The target is 5-hydroxyisourate hydrolase: MPPITCHVLDTASGAPAASVPVTLSLLSPSVAALSSSPEPTQVATASTNADGRITAWSSDFKIENGQVYKLRFETWEYFKGNTFFPYVEVTFVVNMEKDGRDHYHVPVLLAPWSYSTYRGS

The starting design is a 67-residue minibinder: NKEKYPESEGEIKFQEVIGKIAEGKPVDEDILERFPDKQLNALAELAEDEDMYDLAKIIKRILKEKQ

The predicted pose of the binder on its target:
């Protein structure tokens, strides 16, 4: 199991959002360092499977406590341009020590004109 | 600002249910009965993803009863 997983659900169709391209980038070693203008580093890419999940990435990677990551979901392509969102980005911090975990799940409920996300279990 | 987005009472309630799932809190069945089938399908998937199997069962029963 990779340290970061996703599940994308299409709430307009009522089905998983399959074949959504997703890019994972490392933005910063910490929240405190975000303001010092680090360029994002692309870590991995994937597309959601038939179940709307990302369970494997283009590369192996490890997360480190306090790092800040960004997921970019290519929602324009998915909705064939019938959407408010050229893409959806979710930025989050992996406070592994505070959270007591070494894995993070990012569910995204996606519709053409709205989305929701939260830190999954 | 509301007039620029397809915003409705149903969408606000949908966001409330997502928040309850995220926090592991109980979800009022009366609210669930008022969602369209497509939203209920997504909530059932989310509930199963979060191991909230009792909630997933309730949602699936509501879906069956609307058929």
């Amino acid at each position: 199991m990779p340290p970061i997983t996703c599940h994308v659900l299409d709430t307009a169709s009522g089905a998983p959002a399959a074949s959504v391209p997703v890019t994972l980038s490392l933005l910063s070693p910490s929240v405190a360092a975000l303001s010092s203008s680090p360029e994002p580093t692309q870590v991995a890419t994937a597309s959601t499977n038939a179940d709307g999940r990302i369970t494997a990435w283009s590369s192996d990677f490890k997360i480190e406590n306090g790092q800040v990551y960004k997921l970019r979901f290519e929602t324009w392509e998915y909705f064939k341009g019938n959407t408010f969102f050229p893409y959806v980005e979710v930025t989050f911090v992996v406070n592994m020590e505070k959270d007591g975990r070494d894995h993070y799940h990012v569910p995204v409920l996606l519709a053409p004109w709205s989305y929701s996300t939260y830190r999954g279990s | 600002n509301k007039e620029k987005y397809p915003e409705s009472e149903g969408e606000i309630k949908f966001q409330e249910v997502i928040g309850k799932i995220a926090e592991g809190k109980p979800v009022d069945e009366d609210i669930l009965e008022r969602f369209p089938d497509k939203q209920l399908n997504a909530l059932a998937e989310l509930a199963e993803d979060e191991d909230m199997y009792d909630l997933a069962k309730i949602i699936k029963r509501i879906l069956k009863e609307k058929q």

The binder's first and third helices face a site built from target strands and loops. It offers nonpolar surface at Leu9, Leu109 and Tyr118, mostly small residues from Thr11 to Pro16, and polar groups at His7, Arg53, His105, Ser116 and Ser121.

All structures and binding effects here are computed predictions, not experimental measurements. Each round makes substitutions in the parent, the best design so far.

## Round 1

Does E45W/E50A make a better or a worse binder?

A worse one, by prediction. In the parent's third helix, Glu45 rests against target Leu9, and Glu50 hydrogen-bonds to target Tyr118 and Ser121. Alanine cannot make those side-chain bonds, and tryptophan may be too bulky, but the variant cannot be placed reliably on the target, so the cause is uncertain.

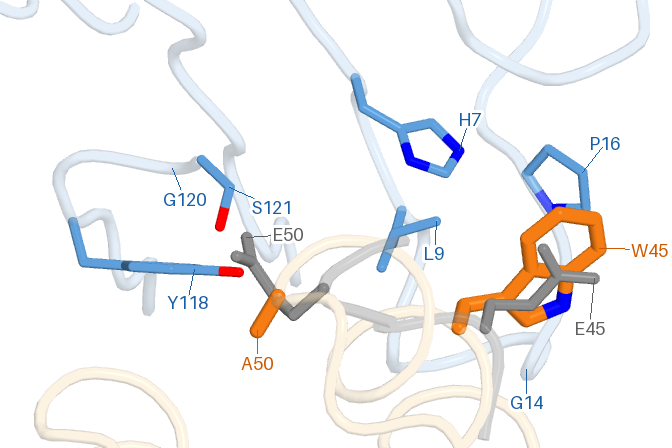
E45W/E50A near target Leu9, Tyr118 and Ser121, with old side chains gray, new ones orange and target residues blue. Each close-up shows one of several predicted models, with close polar atoms joined by dashes; only those that persist from model to model count as bonds in the text.

## Round 2

Does E45M make the binder stickier?

Yes, it is predicted to be stickier. Binder Met45 keeps the contact with target Leu9 and adds Ala15 and Pro16. A flexible, nonpolar side chain probably suits this patch better than a charged one. E45M is carried forward.

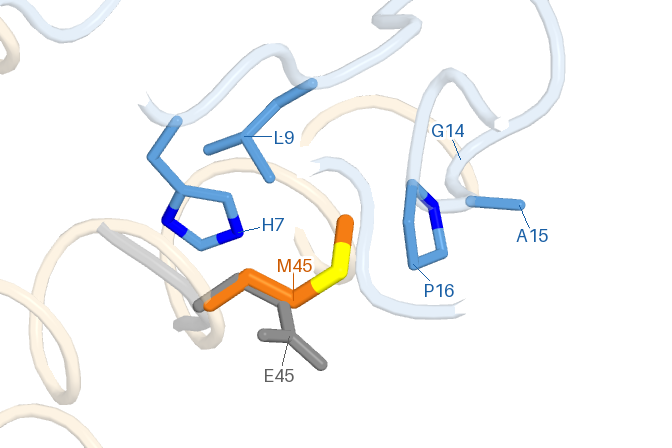
E45M beside target Leu9, Ala15 and Pro16.

## Round 3

Would I18Y/A42D be a gain or a loss for binding?

A large predicted loss. The parent's Ile18, in helix 1, meets target Leu109 and Tyr118, while its Ala42, in helix 3, meets target Thr11. No dependable bound arrangement emerges for the variant. Crowding by tyrosine and burial of aspartate's charge are both plausible causes.

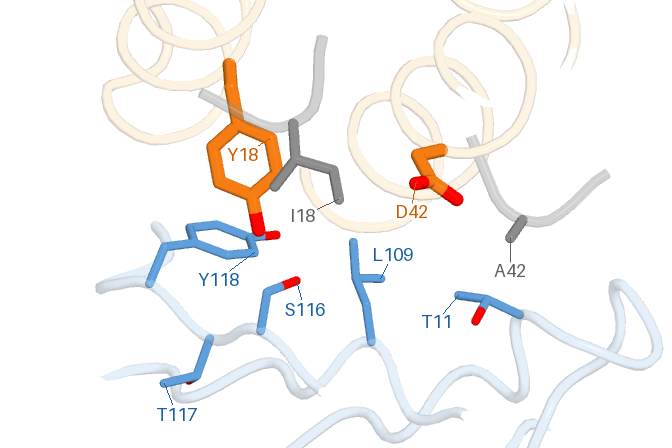
I18Y/A42D near target Thr11, Leu109 and Tyr118.

## Round 4

How does K66N change affinity?

Predicted affinity stays about the same, and the parent is kept. Binder position 66 lies in helix 4, where neither lysine nor asparagine makes lasting contact with the target.

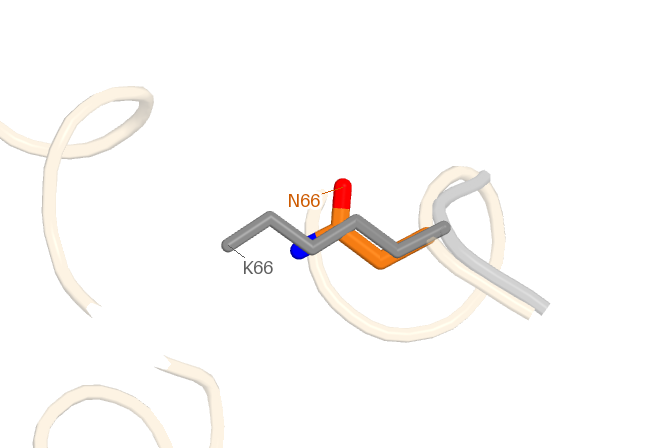
K66N, with no target residue close enough to draw.

## Round 5

Is binding preserved, improved or reduced following Q15M/E50D?

Predicted binding is greatly reduced. Binder Gln15, in helix 1, hydrogen-bonds to target Ser116, which methionine only grazes. Binder Asp50 still holds target Tyr118 but loses glutamate's bonds to Ser121, probably because it is shorter. Either change could contribute.

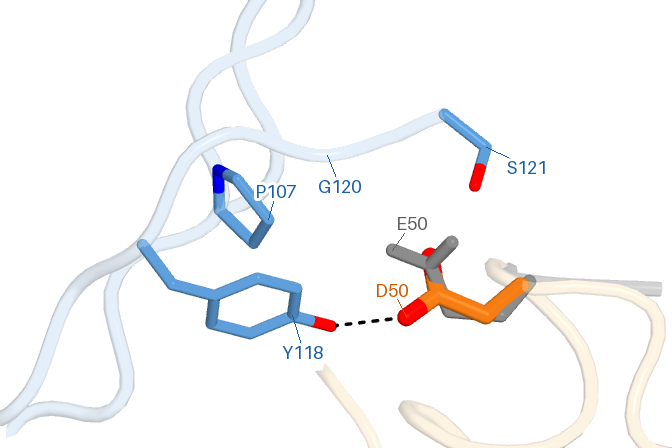
E50D near target Tyr118, Gly120 and Ser121.

## Round 6

If E11Y/A22V goes into the binder, is the complex more or less stable?

Far less stable, as modelled. In binder helix 1, position 11 still only brushes target Ser114, and position 22 still meets target Tyr118. However, binder Leu46 loses contact with target Leu9 and Leu109, suggesting that one or both larger side chains shift how the binder sits.

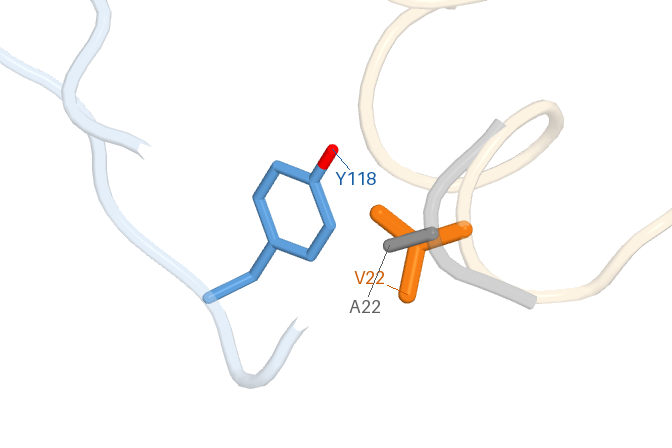
A22V beside target Tyr118.

## Round 7

Does Q15S/D49S turn the parent into a better or a worse binder?

Neither; predicted binding is comparable, and the parent stays. Binder Ser15 gives up the bond to target Ser116. In helix 3, binder Asp49 hydrogen-bonds to target His7 and His105 and forms a salt bridge with Arg53, whereas serine merely skims His7 and Arg53. These polar contacts may bring little net benefit, since water competes for them.

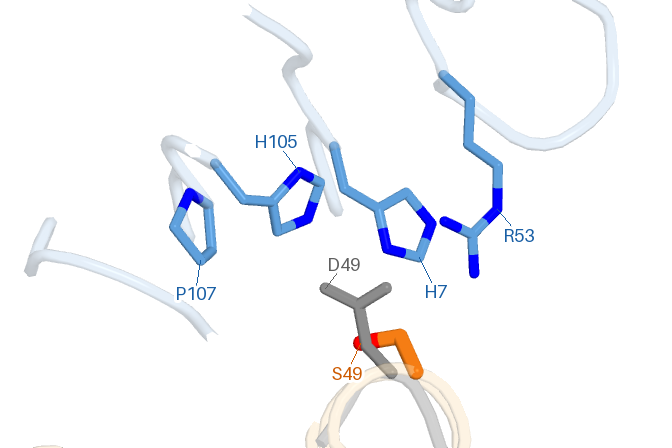
D49S near target His7, Arg53 and His105.

## Round 8

Is the binder stickier with E11P/A42I?

Yes, the prediction is a stickier binder. Its Ala42 touches only target Thr11, while isoleucine also reaches Leu9 and Gly14. Binder Pro11 loses a marginal contact with target Ser114. Better filling at position 42 may outweigh the hydrogen bonds lost from binder Gln15 to target Ser116 and binder Glu50 to target Tyr118, though neither substitution is tested alone. Both are carried forward.

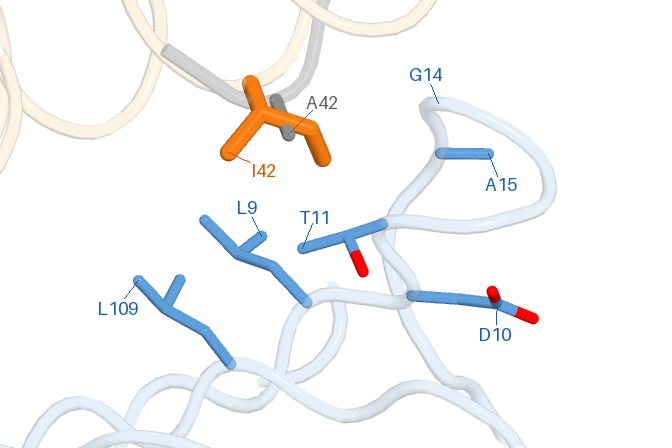
A42I beside target Leu9, Thr11 and Gly14.

## Round 9

Would binding gain or lose from K38V/I42M?

It is expected to lose heavily. Binder Lys38, in helix 3, lies against target Ser13 and Gly14, but valine keeps only Ser13. Binder Met42 trades target Leu9 for Leu109, and binder Asp49 gains contact with target His105. The fit near target Leu9 and Gly14 may suffer from either substitution.

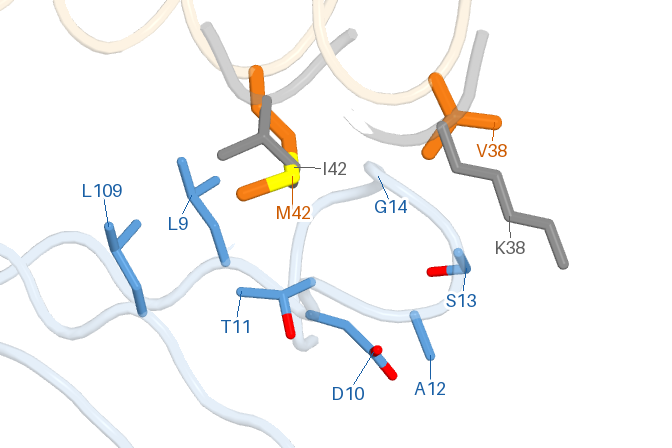
K38V/I42M near target Leu9, Ser13, Gly14 and Leu109.

## Round 10

What does I18V/F35L do to affinity?

It raises computed affinity. Binder Val18 retains target Leu109 and Tyr118, and binder Phe14 gains contact with Leu109. The binder's loop position 35 has no stable target contact before or after. Valine may let helix 1 settle better, although leucine could act through the fold. Both join the parent.

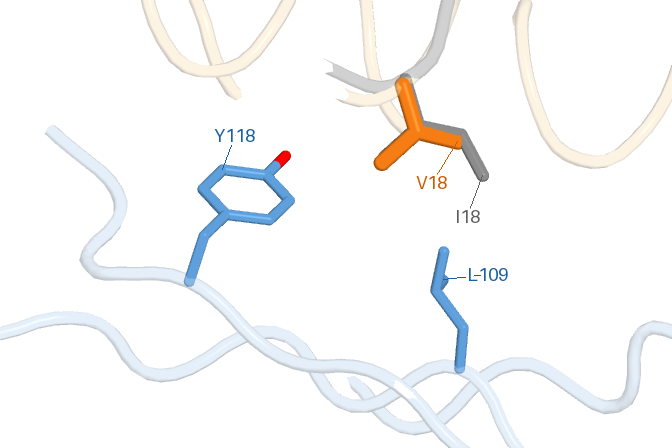
I18V beside target Leu109 and Tyr118.

## Round 11

Does K25E preserve, improve or reduce binding?

Predicted binding is preserved, and the parent stays. This binder loop position does not engage the target with either side chain, which probably explains why reversing its charge matters little.

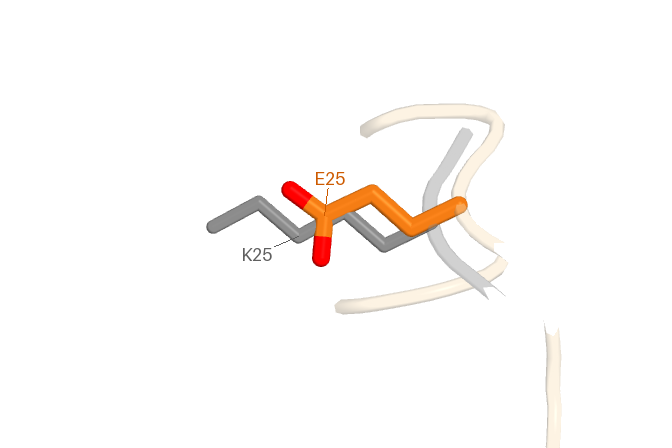
K25E, with no target residue near enough to show.

## Round 12

With I42H, would the complex be more or less stable?

Much less stable, by prediction. Binder His42 keeps isoleucine's partners and adds target Asp10 and Ala15, hydrogen-bonding to the Asp10 backbone. Other contacts shift: binder Phe14 loses target Thr11, and binder Met45 exchanges target Ala15 for His7. The polar ring seems to disturb the surrounding fit despite touching more of the target.

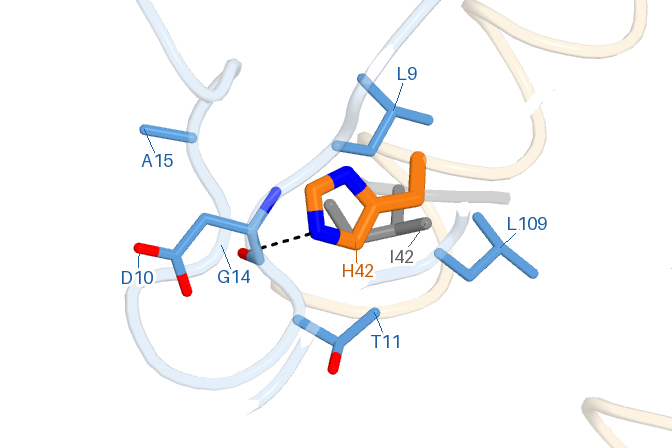
I42H near target Leu9, Asp10, Thr11 and Ala15.

## Round 13

Is the V18W/D49H variant a better or a worse binder?

It is predicted to be far worse. Binder Trp18 adds target Ser116 to valine's contacts. Binder His49 hydrogen-bonds to target Arg53 and His105 but loses His7 and the salt bridge. Since serine at 49 is tolerated in round 7, tryptophan's bulk is a reasonable suspect, though histidine may also fit poorly.

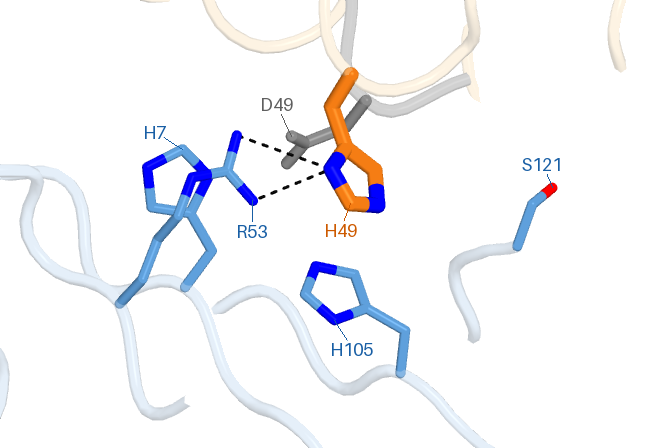
D49H near target His7, Arg53 and His105.

## Round 14

Does Q15R/D49N make the binder stickier?

No, it is modelled as less sticky. Binder Arg15 loses glutamine's light touch on target Ser116. Binder Asn49 hydrogen-bonds to target His7 and Arg53 but cannot form a salt bridge. Round 7 loses that bridge without evident cost, so the added arginine may share responsibility.

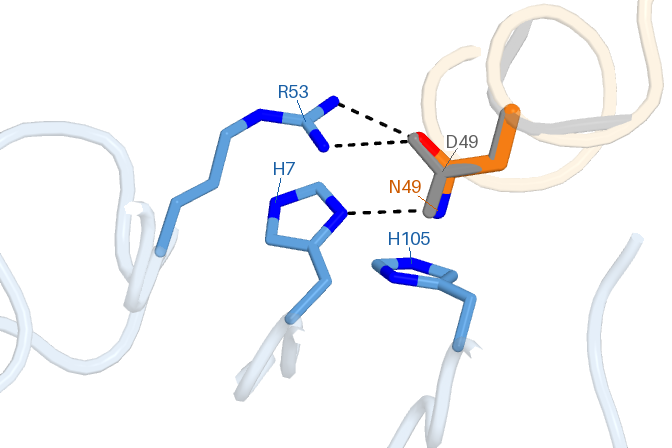
D49N near target His7, Arg53 and His105.

## Round 15

How does K66N change affinity in the current parent?

It raises predicted affinity and is carried forward. Binder position 66 remains off the interface, while binder Gln15 regains its hydrogen bond to target Ser116. The same substitution is neutral in round 4, and the contacts do not explain how it acts here.

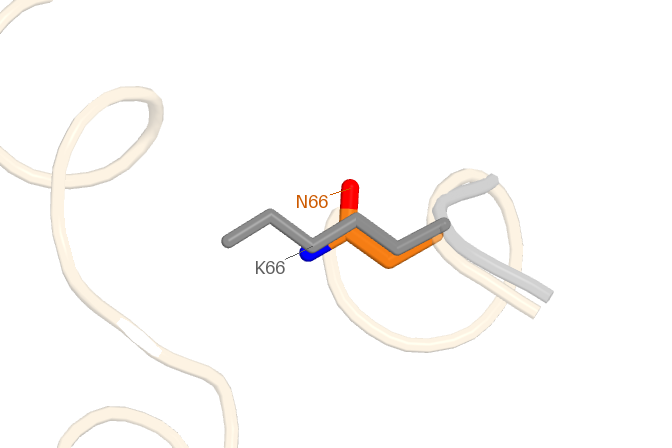
K66N, with no target residue within drawing distance.

## Round 16

Is binding preserved, improved or reduced after E50N?

Reduced, according to the prediction. Binder Asn50 keeps the hydrogen bonds to target Ser121 but loses contact with Gly120. Glutamate's longer reach, its charge or both seem to suit this end of the target.

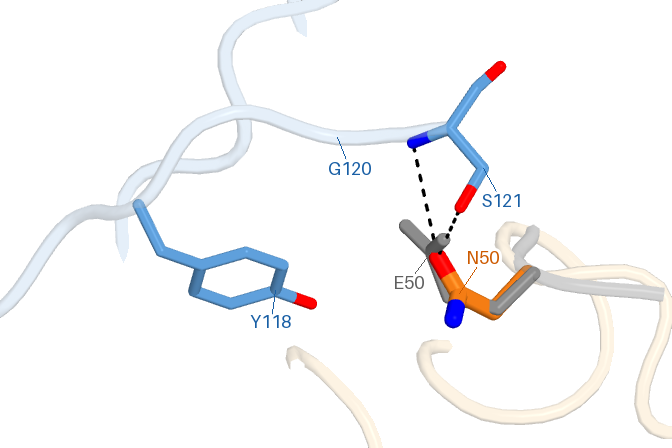
E50N beside target Tyr118, Gly120 and Ser121.

## Round 17

Would F14V/A22I leave the complex more or less stable?

Computed stability falls sharply. Binder Phe14, in helix 1, spans target Thr11 and Leu109, whereas valine holds neither. Binder Ile22 still meets target Tyr118, but binder Gln15, Val18 and Glu50 lose target Ser116, Leu109 and Gly120, respectively. Removing the ring, enlarging position 22 or both may unseat the binder.

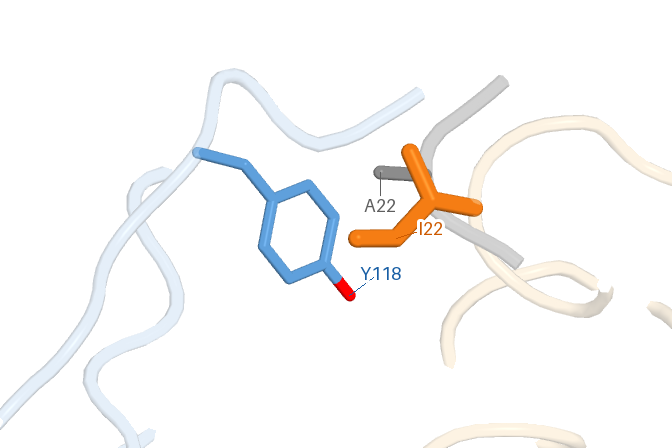
A22I beside target Tyr118.

## Round 18

Does P6S/E29Q give a better or a worse binder?

Neither; it is predicted to be comparable, and the parent is kept. Binder positions 6, in a loop, and 29, in helix 2, make no persistent target contact before or after.

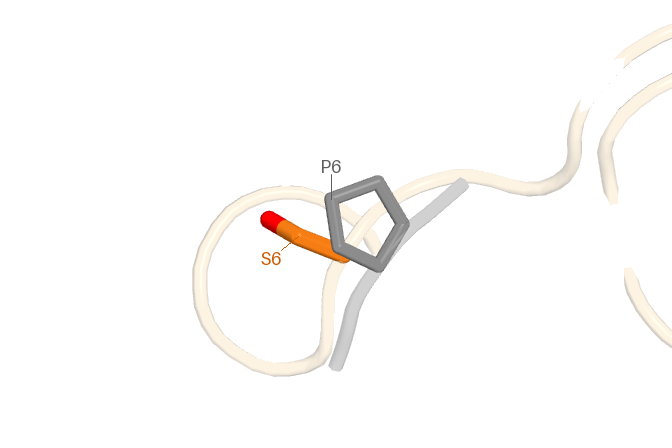
P6S, with no target residue close enough to appear.

## The final design

The best design overall comes from round 15: NKEKYPESEGPIKFQEVVGKIAEGKPVDEDILERLPDKQLNILAMLAEDEDMYDLAKIIKRILKENQ

It carries E11P/I18V/F35L/A42I/E45M/K66N and is predicted to bind far better than the start, with a confidently modelled interface.

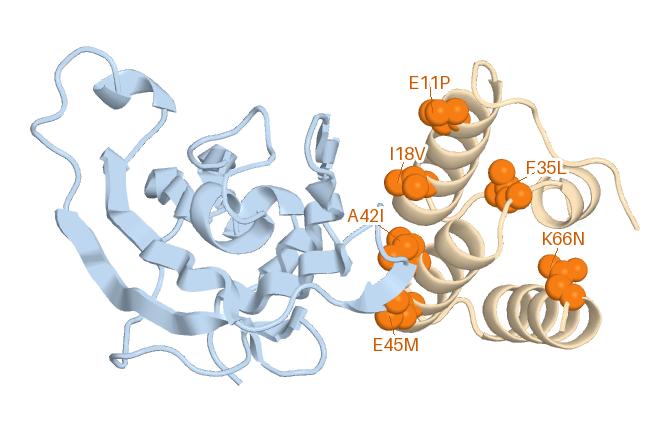
The final complex, with the target pale blue, the binder pale orange and side chains that differ from the start as orange spheres.

## What this target wants from a binder

The predictions favor a closely fitted nonpolar core over target Leu9, Thr11, Leu109 and Tyr118. Binder helix 1 supplies aromatic Phe14, compact Val18 and small Ala22, while helix 3 supplies branched Ile42, flexible Met45 and aliphatic Leu46. At the edges, the favored designs keep long side chains: binder Lys38 against target Ser13 and Gly14, and binder Glu50 against target Gly120 and Ser121. Binder Gln15 and Asp49 add polar contacts, although serine at both is tolerated.

The predictions argue against histidine at binder position 42 and a shorter side chain at 50. On the less direct evidence of paired substitutions, they also disfavor aromatic bulk at 18, enlarging 22, shrinking 14, and aspartate or methionine at 42. Added contacts appear to help only when the rest of the core stays seated.